# Reading an antibody interface with an RNase H domain protein

The target is an RNase H type-1 domain-containing protein from unclassified Candidatus Omnitrophota: MIKVFIDGASGGNPGKAGIGYLIYKGEDLIKKRSFYLGITTNNFAEYMALIFSLIEVLNLKEETCCVYSDSELLCEQINGNYKVRNKNLYPLYILSKHLISFFKQFKINYISRDKNKEADRLAKGIIKDRG

The starting binder is an antibody Fv: VH: QVQLVQSGAEVKKPGSSVKVSCKASGYDLPILSISWVRQAPGQGLEYLGIIDFVFGETNYNEKFKGRVTITADKSTSTAYMELSSLRSEDTAVYYCARLTRLIGGGGEDEGVWGQGTMVTVSS VL: DVVMTQSPLSLPVTLGQPASISCRSSQSLVNSYGITNLYWFQQRPGQSPRRLIYEVSNRDSGVPDRFSGSGSGTDFTLKISRVEAEDVGVYYCMQSLNDQYTFGQGTKLEIK

A model of the two together, with the target as the first chain:
């Protein structure tokens, strides 16, 4: 099973933004990535963290994927409990659902921020490197 | 406060099976994986296998493959280990535990062990 | 199969003196991302084990700073700078590569 911890961060809303994610196979860390996004919003960055990580996981040829996020909005929108009304987020939501459809089993789980520290550090770290 | 609480001691005859439970509390179940370890009297630690609570995927020690079955029940936050075709050398204390740490899964993944379950196999 | 070999198996120590436990693996414990999958556990008499050290050198919460871990590749050490009475017990190293965990034989620490 693939486990992914994701985070998106922005220095303002909008502001300098970055993403971070960690990919585990079982309990083994196998990848750690961060990317600078330019100027965008927190919610946009959270969606991009999901999208970038899903693309990378698809290259691993694993059939099951579990994502952990500290964004309630992202988790609830992907799970279908919240509507996506923001026109800037809706294409990202559609792309995310499309990428998810390639897995035999997928789950996204909301976790507290204090349980997502390394993904947060990666996202914030790439922002600092560009500042 | 995280905790792993196991079922009580068991006395079994050779050739039978035993099923030990491990109730988890204080954990985020979607992150949780539980390992099983045994310790024969006066002996060291021996790994049996691991299960996750999301999809119930398992990985077994090859030595026990075919005799050990590990399952999880999300609704009760409980993992189970069943060992079949018991022999006298299976007499041991059986533990459920968090052995490893997921760095991205949060600040503290406390390495908590259950209290242990004594299984005695005797004629 | 990754074999974990501890030495010594029995370690009598005078209170207040340092202690050192060696652990060697039959192959490198470094995964493809550079994480070294080596852990240390303590089992006090009559108790369940507890984790002391994760990933070679990181102490778990509540573990006294007199405990330290070091090493790389295949050769690892647990040190106790000043042994206290509550440190009596058996110490185990463990590797976790590919979810196929193996333990060392254990080192019994005793007060002389």
């Amino acid at each position: 099973m693939i486990k992914v911890f994701i985070d998106g961060a922005s220095g303002g809303n909008p502001g300098k933004a970055g993403i971070g994610y960690l990919i585990y196979k079982g309990e083994d860390l196998i990848k750690k990535r961060s990317f600078y996004l330019g100027i965008t919003t927190n919610n946009f960055a959270e969606y991009m963290a999901l999208i970038f990580s899903l693309i990378e996981v698809l290259n691993l040829k694993e059939e099951t994927c579990c994502v952990y996020s500290d964004s309630e909005l992202l988790c609830e929108q992907i799970n279908g409990n919240y509507k996506v009304r923001n026109k800037n987020l809706y294409p990202l939501y559609i792309l995310s659902k499309h990428l998810i459809s390639f897995f035999k089993q997928f789950k996204i789980n909301y976790i507290s921020r204090d349980k997502n520290k390394e993904a947060d550090r990666l996202a914030k770290g790439i922002i600092k490197d560009r500042g | 406060q995280v905790q792993l609480v196991q079922s009580g001691a068991e006395v079994k005859k050779p050739g039978s099976s035993v099923k030990v439970s491990c109730k988890a509390s204080g954990y985020d179940l979607p992150i949780l994986s539980i390992s099983w370890v045994r310790q024969a009297p006066g002996q060291g630690l021996e790994y049996l296998g691991i299960i996750d609570f999301v999809f119930g995927e398992t990985n077994y020690n090859e030595k026990f493959k075919g005799r050990v079955t590990i399952t999880a029940d999300k609704s009760t936050s409980t993992a189970y280990m069943e060992l079949s075709s018991l022999r006298s050398e299976d007499t041991a204390v059986y533990y459920c535990a968090r052995l490893t740490r997921l760095i991205g899964g949060g600040g503290e993944d406390e390495g908590v062990w259950g209290q242990g379950t004594m299984v005695t196999v005797s004629s | 199969d990754v074999v974990m070999t501890q030495s010594p198996l029995s370690l009598p120590v005078t209170l207040g003196q340092p202690a050192s436990i060696s652990c060697r693996s039959s192959q490198s414990l470094v995964n493809s991302y550079g994480i070294t999958n080596l852990y240390w556990f303590q089992q006090r008499p009559g108790q369940s084990p507890r984790r002391l050290i994760y990933e070679v050198s990181n102490r778990d919460s509540g573990v006294p700073d007199r405990f330290s871990g070091s090493g790389s590749g295949t050769d690892f050490t647990l040190k106790i700078s000043r042994v206290e009475a509550e440190d009596v017990g058996v110490y185990y190293c463990m590797q976790s590569l590919n979810d196929q965990y193996t333990f060392g034989q254990g080192t019994k620490l005793e007060i002389k």

Binder residues carry H: or L: for the heavy or light chain, and unprefixed residues belong to the target. Numbering runs sequentially along each chain.

At the site, CDR-H2 covers target M1 and a strand surface including T64, C66 and Q105 to K107, while CDR-H1 reaches K3, Y68, N109 and K115. CDR-H3 meets Y24 and the acidic loop residue E27, and CDR-L1 lies along L29 to K32. All structures and effects on binding here are a prediction model's plausible estimates, not measurements. Each step is compared with the incumbent, the best design so far.

## Step 1: H:D28Q, H:V54W and L:N98R

Which way does binding move with H:D28Q, H:V54W and L:N98R?

Predicted binding deteriorates sharply, and the starting design remains the incumbent. There, H:D28 forms a salt bridge with K115, H:V54 rests against C66 and K107, and L:N98 grazes target D28. The variant cannot be placed reliably on the target. Losing the charge pair or crowding the valine's site with tryptophan could be responsible, but the replacements are not tested separately.

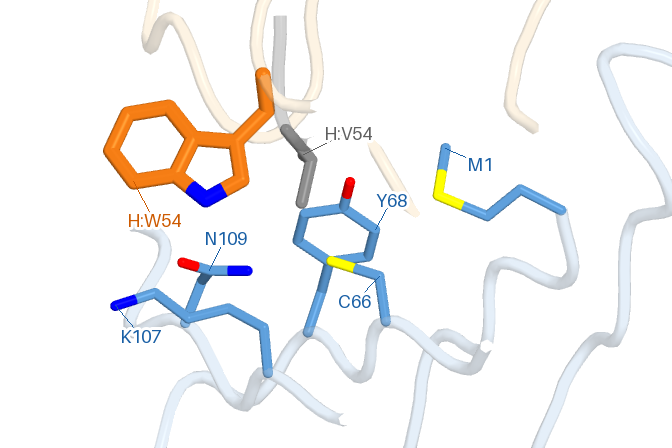
H:V54W is shown with target M1, C66, Y68, K107 and N109, with the old side chain gray, the new one orange and target residues blue. These views use one predicted model apiece and draw its polar contacts as dashes; the text follows the consensus of the predictions, so the two can differ.

## Step 2: H:P30V and H:E57Q

What impact do H:P30V and H:E57Q have on binding strength?

Computed strength is essentially unaffected, so neither is kept. H:V30 retains the backbone hydrogen bond to Y68 and the contact with N109, and also leans on Y68. H:Q57 trades hydrogen bonding and packing with M1 for the same interactions with T64, while H:I31 loses I111. These exchanges may roughly cancel.

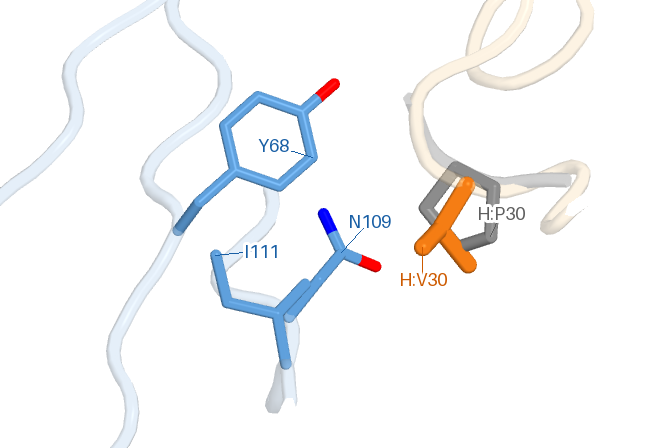
H:P30V is shown beside target Y68, N109 and I111.

## Step 3: H:L102E and L:D99S

Gain, loss or no change from H:L102E and L:D99S?

No real change is predicted, and the incumbent stays. H:L102 lies against F5, Y24 and E27, whereas the glutamate forms a salt bridge with K115. L:S99 removes a negative charge near target D28 and only brushes E27. Elsewhere, packing appears at F5, K3 and C66, but H:I31 loses I111 and H:I103 loses its backbone bond to Y24. Better charge pairing may be offset by the lost contacts.

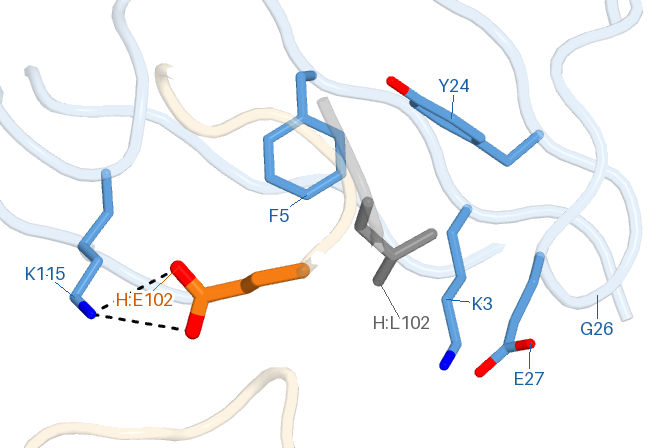
H:L102E is shown with target residues including F5, Y24, E27 and K115.

## Step 4: L:D99K

Is L:D99K expected to increase affinity?

No; a large decrease is expected, and the replacement is dropped. L:D99 sits near the like-charged target D28, so a positive side chain looks attractive on paper. Yet the variant has no dependable bound model. Charge alone evidently does not describe this position, and lysine may be too long for the space beside the target loop.

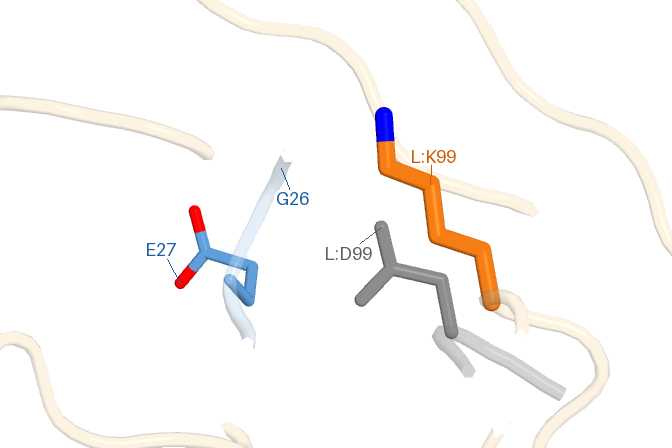
L:D99K is shown next to target G26 and E27.

## Step 5: L:N31D and L:I35T

Do L:N31D and L:I35T enhance binding?

No, they greatly reduce predicted binding and are discarded. In the incumbent, L:N31 hydrogen-bonds to the backbone of target L29, and L:I35 packs against that leucine. The variant's placement is uncertain. Aspartate lacks asparagine's hydrogen-bond donor and brings negative charge near target D28, while threonine offers less nonpolar surface, so either could weaken this patch.

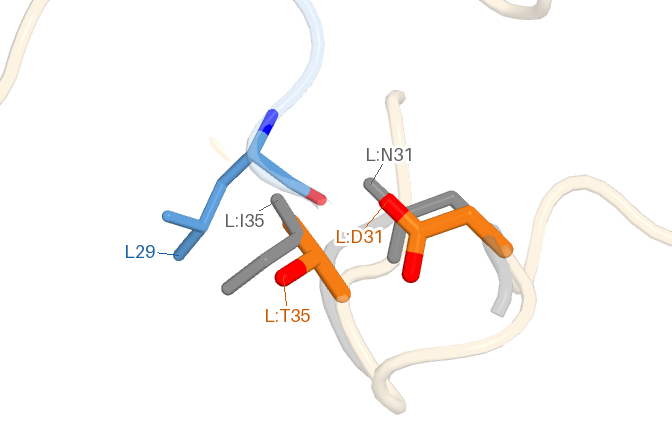
L:N31D and L:I35T are shown with target L29.

## Step 6: H:S33G and H:R98M

In which direction do H:S33G and H:R98M shift binding?

Modelled binding falls steeply, leaving the incumbent in place. H:S33 hydrogen-bonds to K3, and H:R98 forms a salt bridge with E27. Glycine has no hydroxyl and methionine no charge, so neither can reproduce its predecessor's interaction. No convincing complex emerges, and each replacement's share of the loss is unknown.

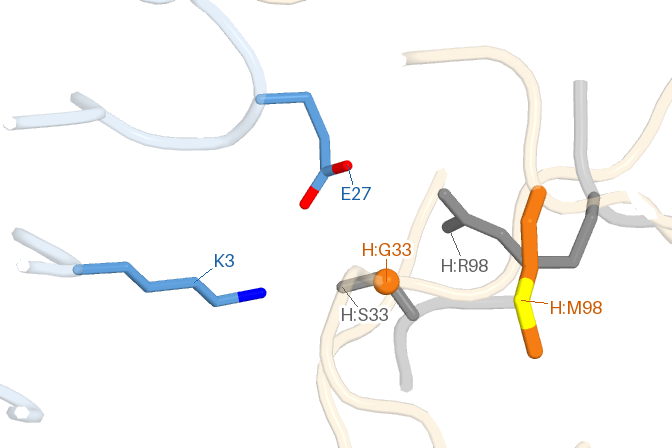
H:S33G and H:R98M are shown with target K3 and E27.

## Step 7: H:I103L

How does H:I103L affect binding strength?

Predicted strength stays about level, and isoleucine is retained. Both residues touch E118 and make a backbone hydrogen bond to Y24. That bond needs no particular side chain, which may explain why a nonpolar isomer is tolerated.

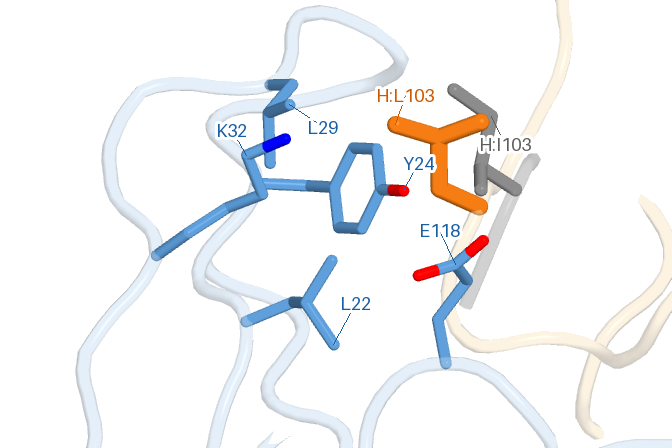
H:I103L is shown among target L22, Y24, L29, K32 and E118.

## Step 8: H:I31Y, L:Y33F and L:N37S

Do H:I31Y, L:Y33F and L:N37S bring a gain, a loss or no change?

A large loss is predicted, and none is kept. In the incumbent, H:I31 sits against Y68 and I111, L:Y33 spans L29 to K32 and bonds to the K32 backbone, and L:N37 just reaches target D28. The new contacts cannot be trusted. Extra bulk at H:31, the missing hydroxyl at L:33 and a shorter reach at L:37 are all possible causes.

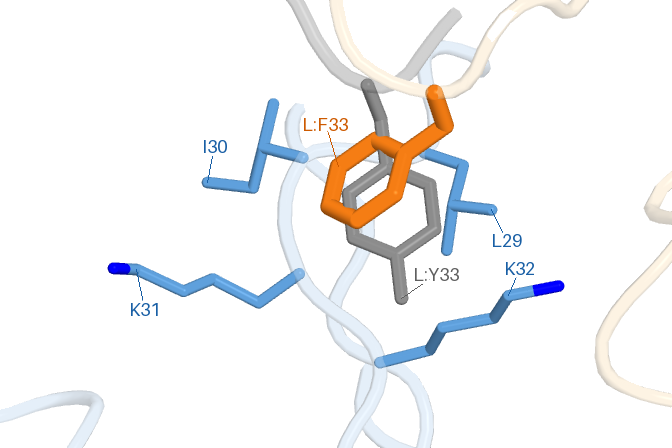
L:Y33F is shown along target L29, I30, K31 and K32.

## Step 9: H:R98Y

Should H:R98Y be expected to raise affinity?

No; a steep drop is expected, so arginine stays. Tyrosine cannot form the salt bridge with E27, and the variant finds no well-defined binding position. This replacement isolates H:R98 and agrees with step 6, suggesting that E27 needs a positively charged partner here.

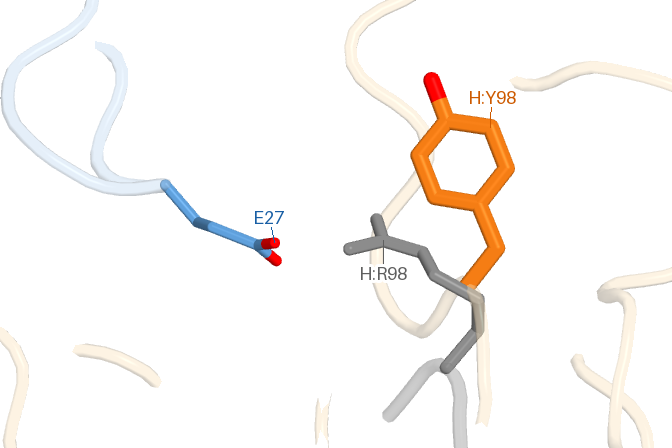
H:R98Y is shown with target E27.

## Step 10: H:D52E

Does H:D52E enhance binding?

Yes, it enhances predicted binding, and this variant becomes the incumbent. Both aspartate and glutamate rest against M1, so the contacts do not explain the gain. The longer side chain might place its charge more favorably toward nearby K3, but that is conjecture.

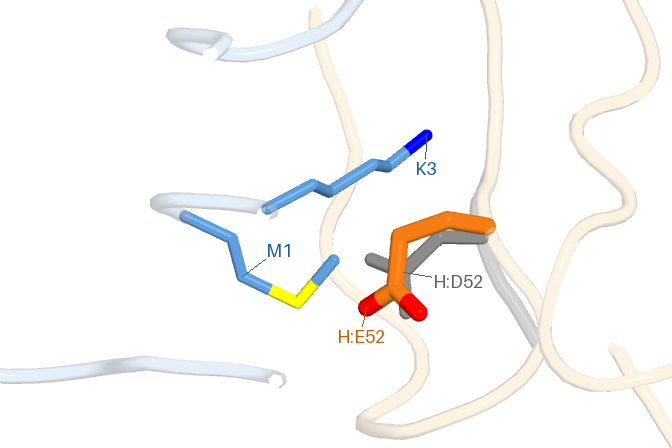
H:D52E is shown beside target M1 and K3.

## Step 11: H:F55Y, H:I103T and L:N31W

Which way does binding go with H:F55Y, H:I103T and L:N31W?

Computed binding deteriorates badly, and the H:D52E incumbent stands. There, H:F55 nestles among M1, T64, Q105, F106 and K107, and H:I103 bonds to Y24 through its backbone. L:N31 hydrogen-bonds to both target D28 and the L29 backbone. With no reliable model of the new complex, the cause is open. A hydroxyl may fit poorly at H:55, threonine may alter CDR-H3, or tryptophan may disrupt the asparagine's polar site.

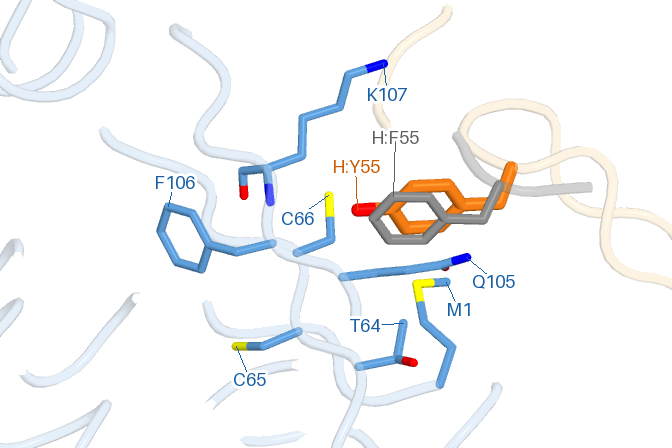
H:F55Y is shown with target residues including M1, T64, Q105, F106 and K107.

## Step 12: H:G104A and H:G106P

What do H:G104A and H:G106P do to binding strength?

Predicted strength increases, and both join H:D52E in the incumbent. H:G104 makes a backbone hydrogen bond to Y24 and H:G106 skims D114 and K115, yet neither new residue holds a stable target contact. Direct contacts therefore do not account for the gain. Replacing flexible glycines may restrict CDR-H3 to useful shapes, though neither replacement can be credited alone.

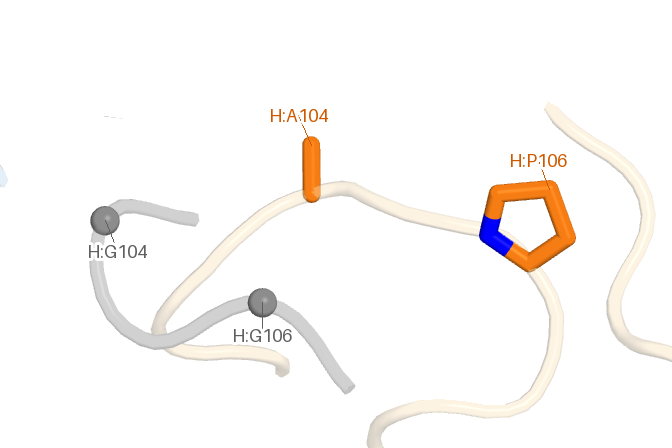
H:G104A and H:G106P are shown with the old binder laid onto the new pose and no target residue close enough to draw.

## Step 13: H:L102H

Gain, loss or no change from H:L102H?

A loss is predicted, and leucine stays. H:L102 packs against Y24 and E27, whereas histidine makes no lasting contact, and the hydrogen bond from H:E57 to T64 also disappears. Glutamate gives up leucine's packing too in step 3, but it gains a salt bridge and comes with another replacement. Histidine appears to have no such compensation.

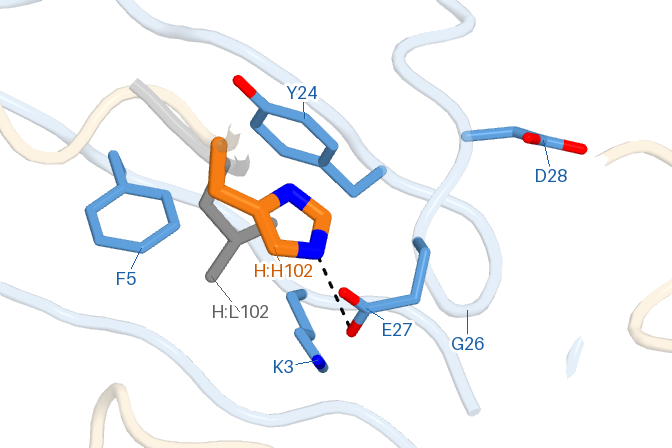
H:L102H is shown with target K3, F5, Y24, G26, E27 and D28.

## Step 14: H:P30A, L:Y33I and L:D99N

Are H:P30A, L:Y33I and L:D99N expected to increase affinity?

Yes, an increase is expected, and all three enter the incumbent. H:A30 preserves proline's contacts with Y68 and N109. L:I33 covers L29, I30 and K31, where the tyrosine covers L29, K31 and K32. L:N99 keeps aspartate's hydrogen bond to the E27 backbone and adds one to the K25 backbone. Elsewhere, H:A104 gains a backbone bond to Y24, and H:D28 stops packing against K115. A neutral amide plausibly suits this acidic loop, but its contribution is not isolated.

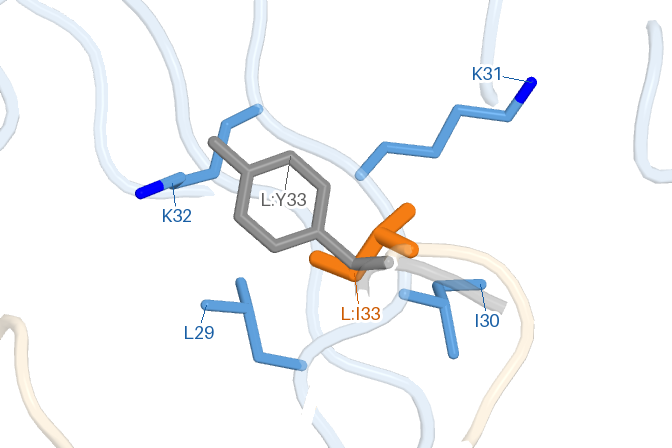
L:Y33I is shown along target L29, I30, K31 and K32.

## The resulting design

The best design carries H:P30A, H:D52E, H:G104A, H:G106P, L:Y33I and L:D99N. It is predicted to bind far better than the start, with a confidently modelled interface.

Its sequence is: VH: QVQLVQSGAEVKKPGSSVKVSCKASGYDLAILSISWVRQAPGQGLEYLGIIEFVFGETNYNEKFKGRVTITADKSTSTAYMELSSLRSEDTAVYYCARLTRLIAGPGEDEGVWGQGTMVTVSS VL: DVVMTQSPLSLPVTLGQPASISCRSSQSLVNSIGITNLYWFQQRPGQSPRRLIYEVSNRDSGVPDRFSGSGSGTDFTLKISRVEAEDVGVYYCMQSLNNQYTFGQGTKLEIK

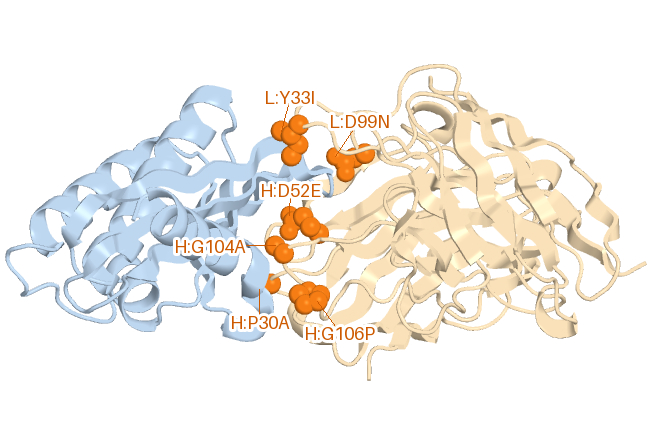
The final complex is shown with the target pale blue, the binder pale orange and side chains that differ from the start as orange spheres.

## What this target wants from a binder

The predictions favor arginine at H:98 opposite target E27, supported by hydrogen bonds from H:S33 and H:T100. Neutral amides at L:31, L:37 and L:99 suit target D28 and the neighboring backbone. Nonpolar side chains supply much of the packing: H:V54 and H:F55 around K107, H:I31 on Y68, H:L102 on Y24, and L:I33 and L:I35 on target L29. Glutamate is preferred to aspartate at H:52, and the pair H:A104 and H:P106 to glycines.

The predictions argue most directly against losing the charge at H:98, lysine at L:99 and histidine at H:102. Larger aromatics at H:31, H:54 and H:55, and aspartate or tryptophan at L:31, also merit caution, although they fare poorly only in the company of other replacements and are never tested alone.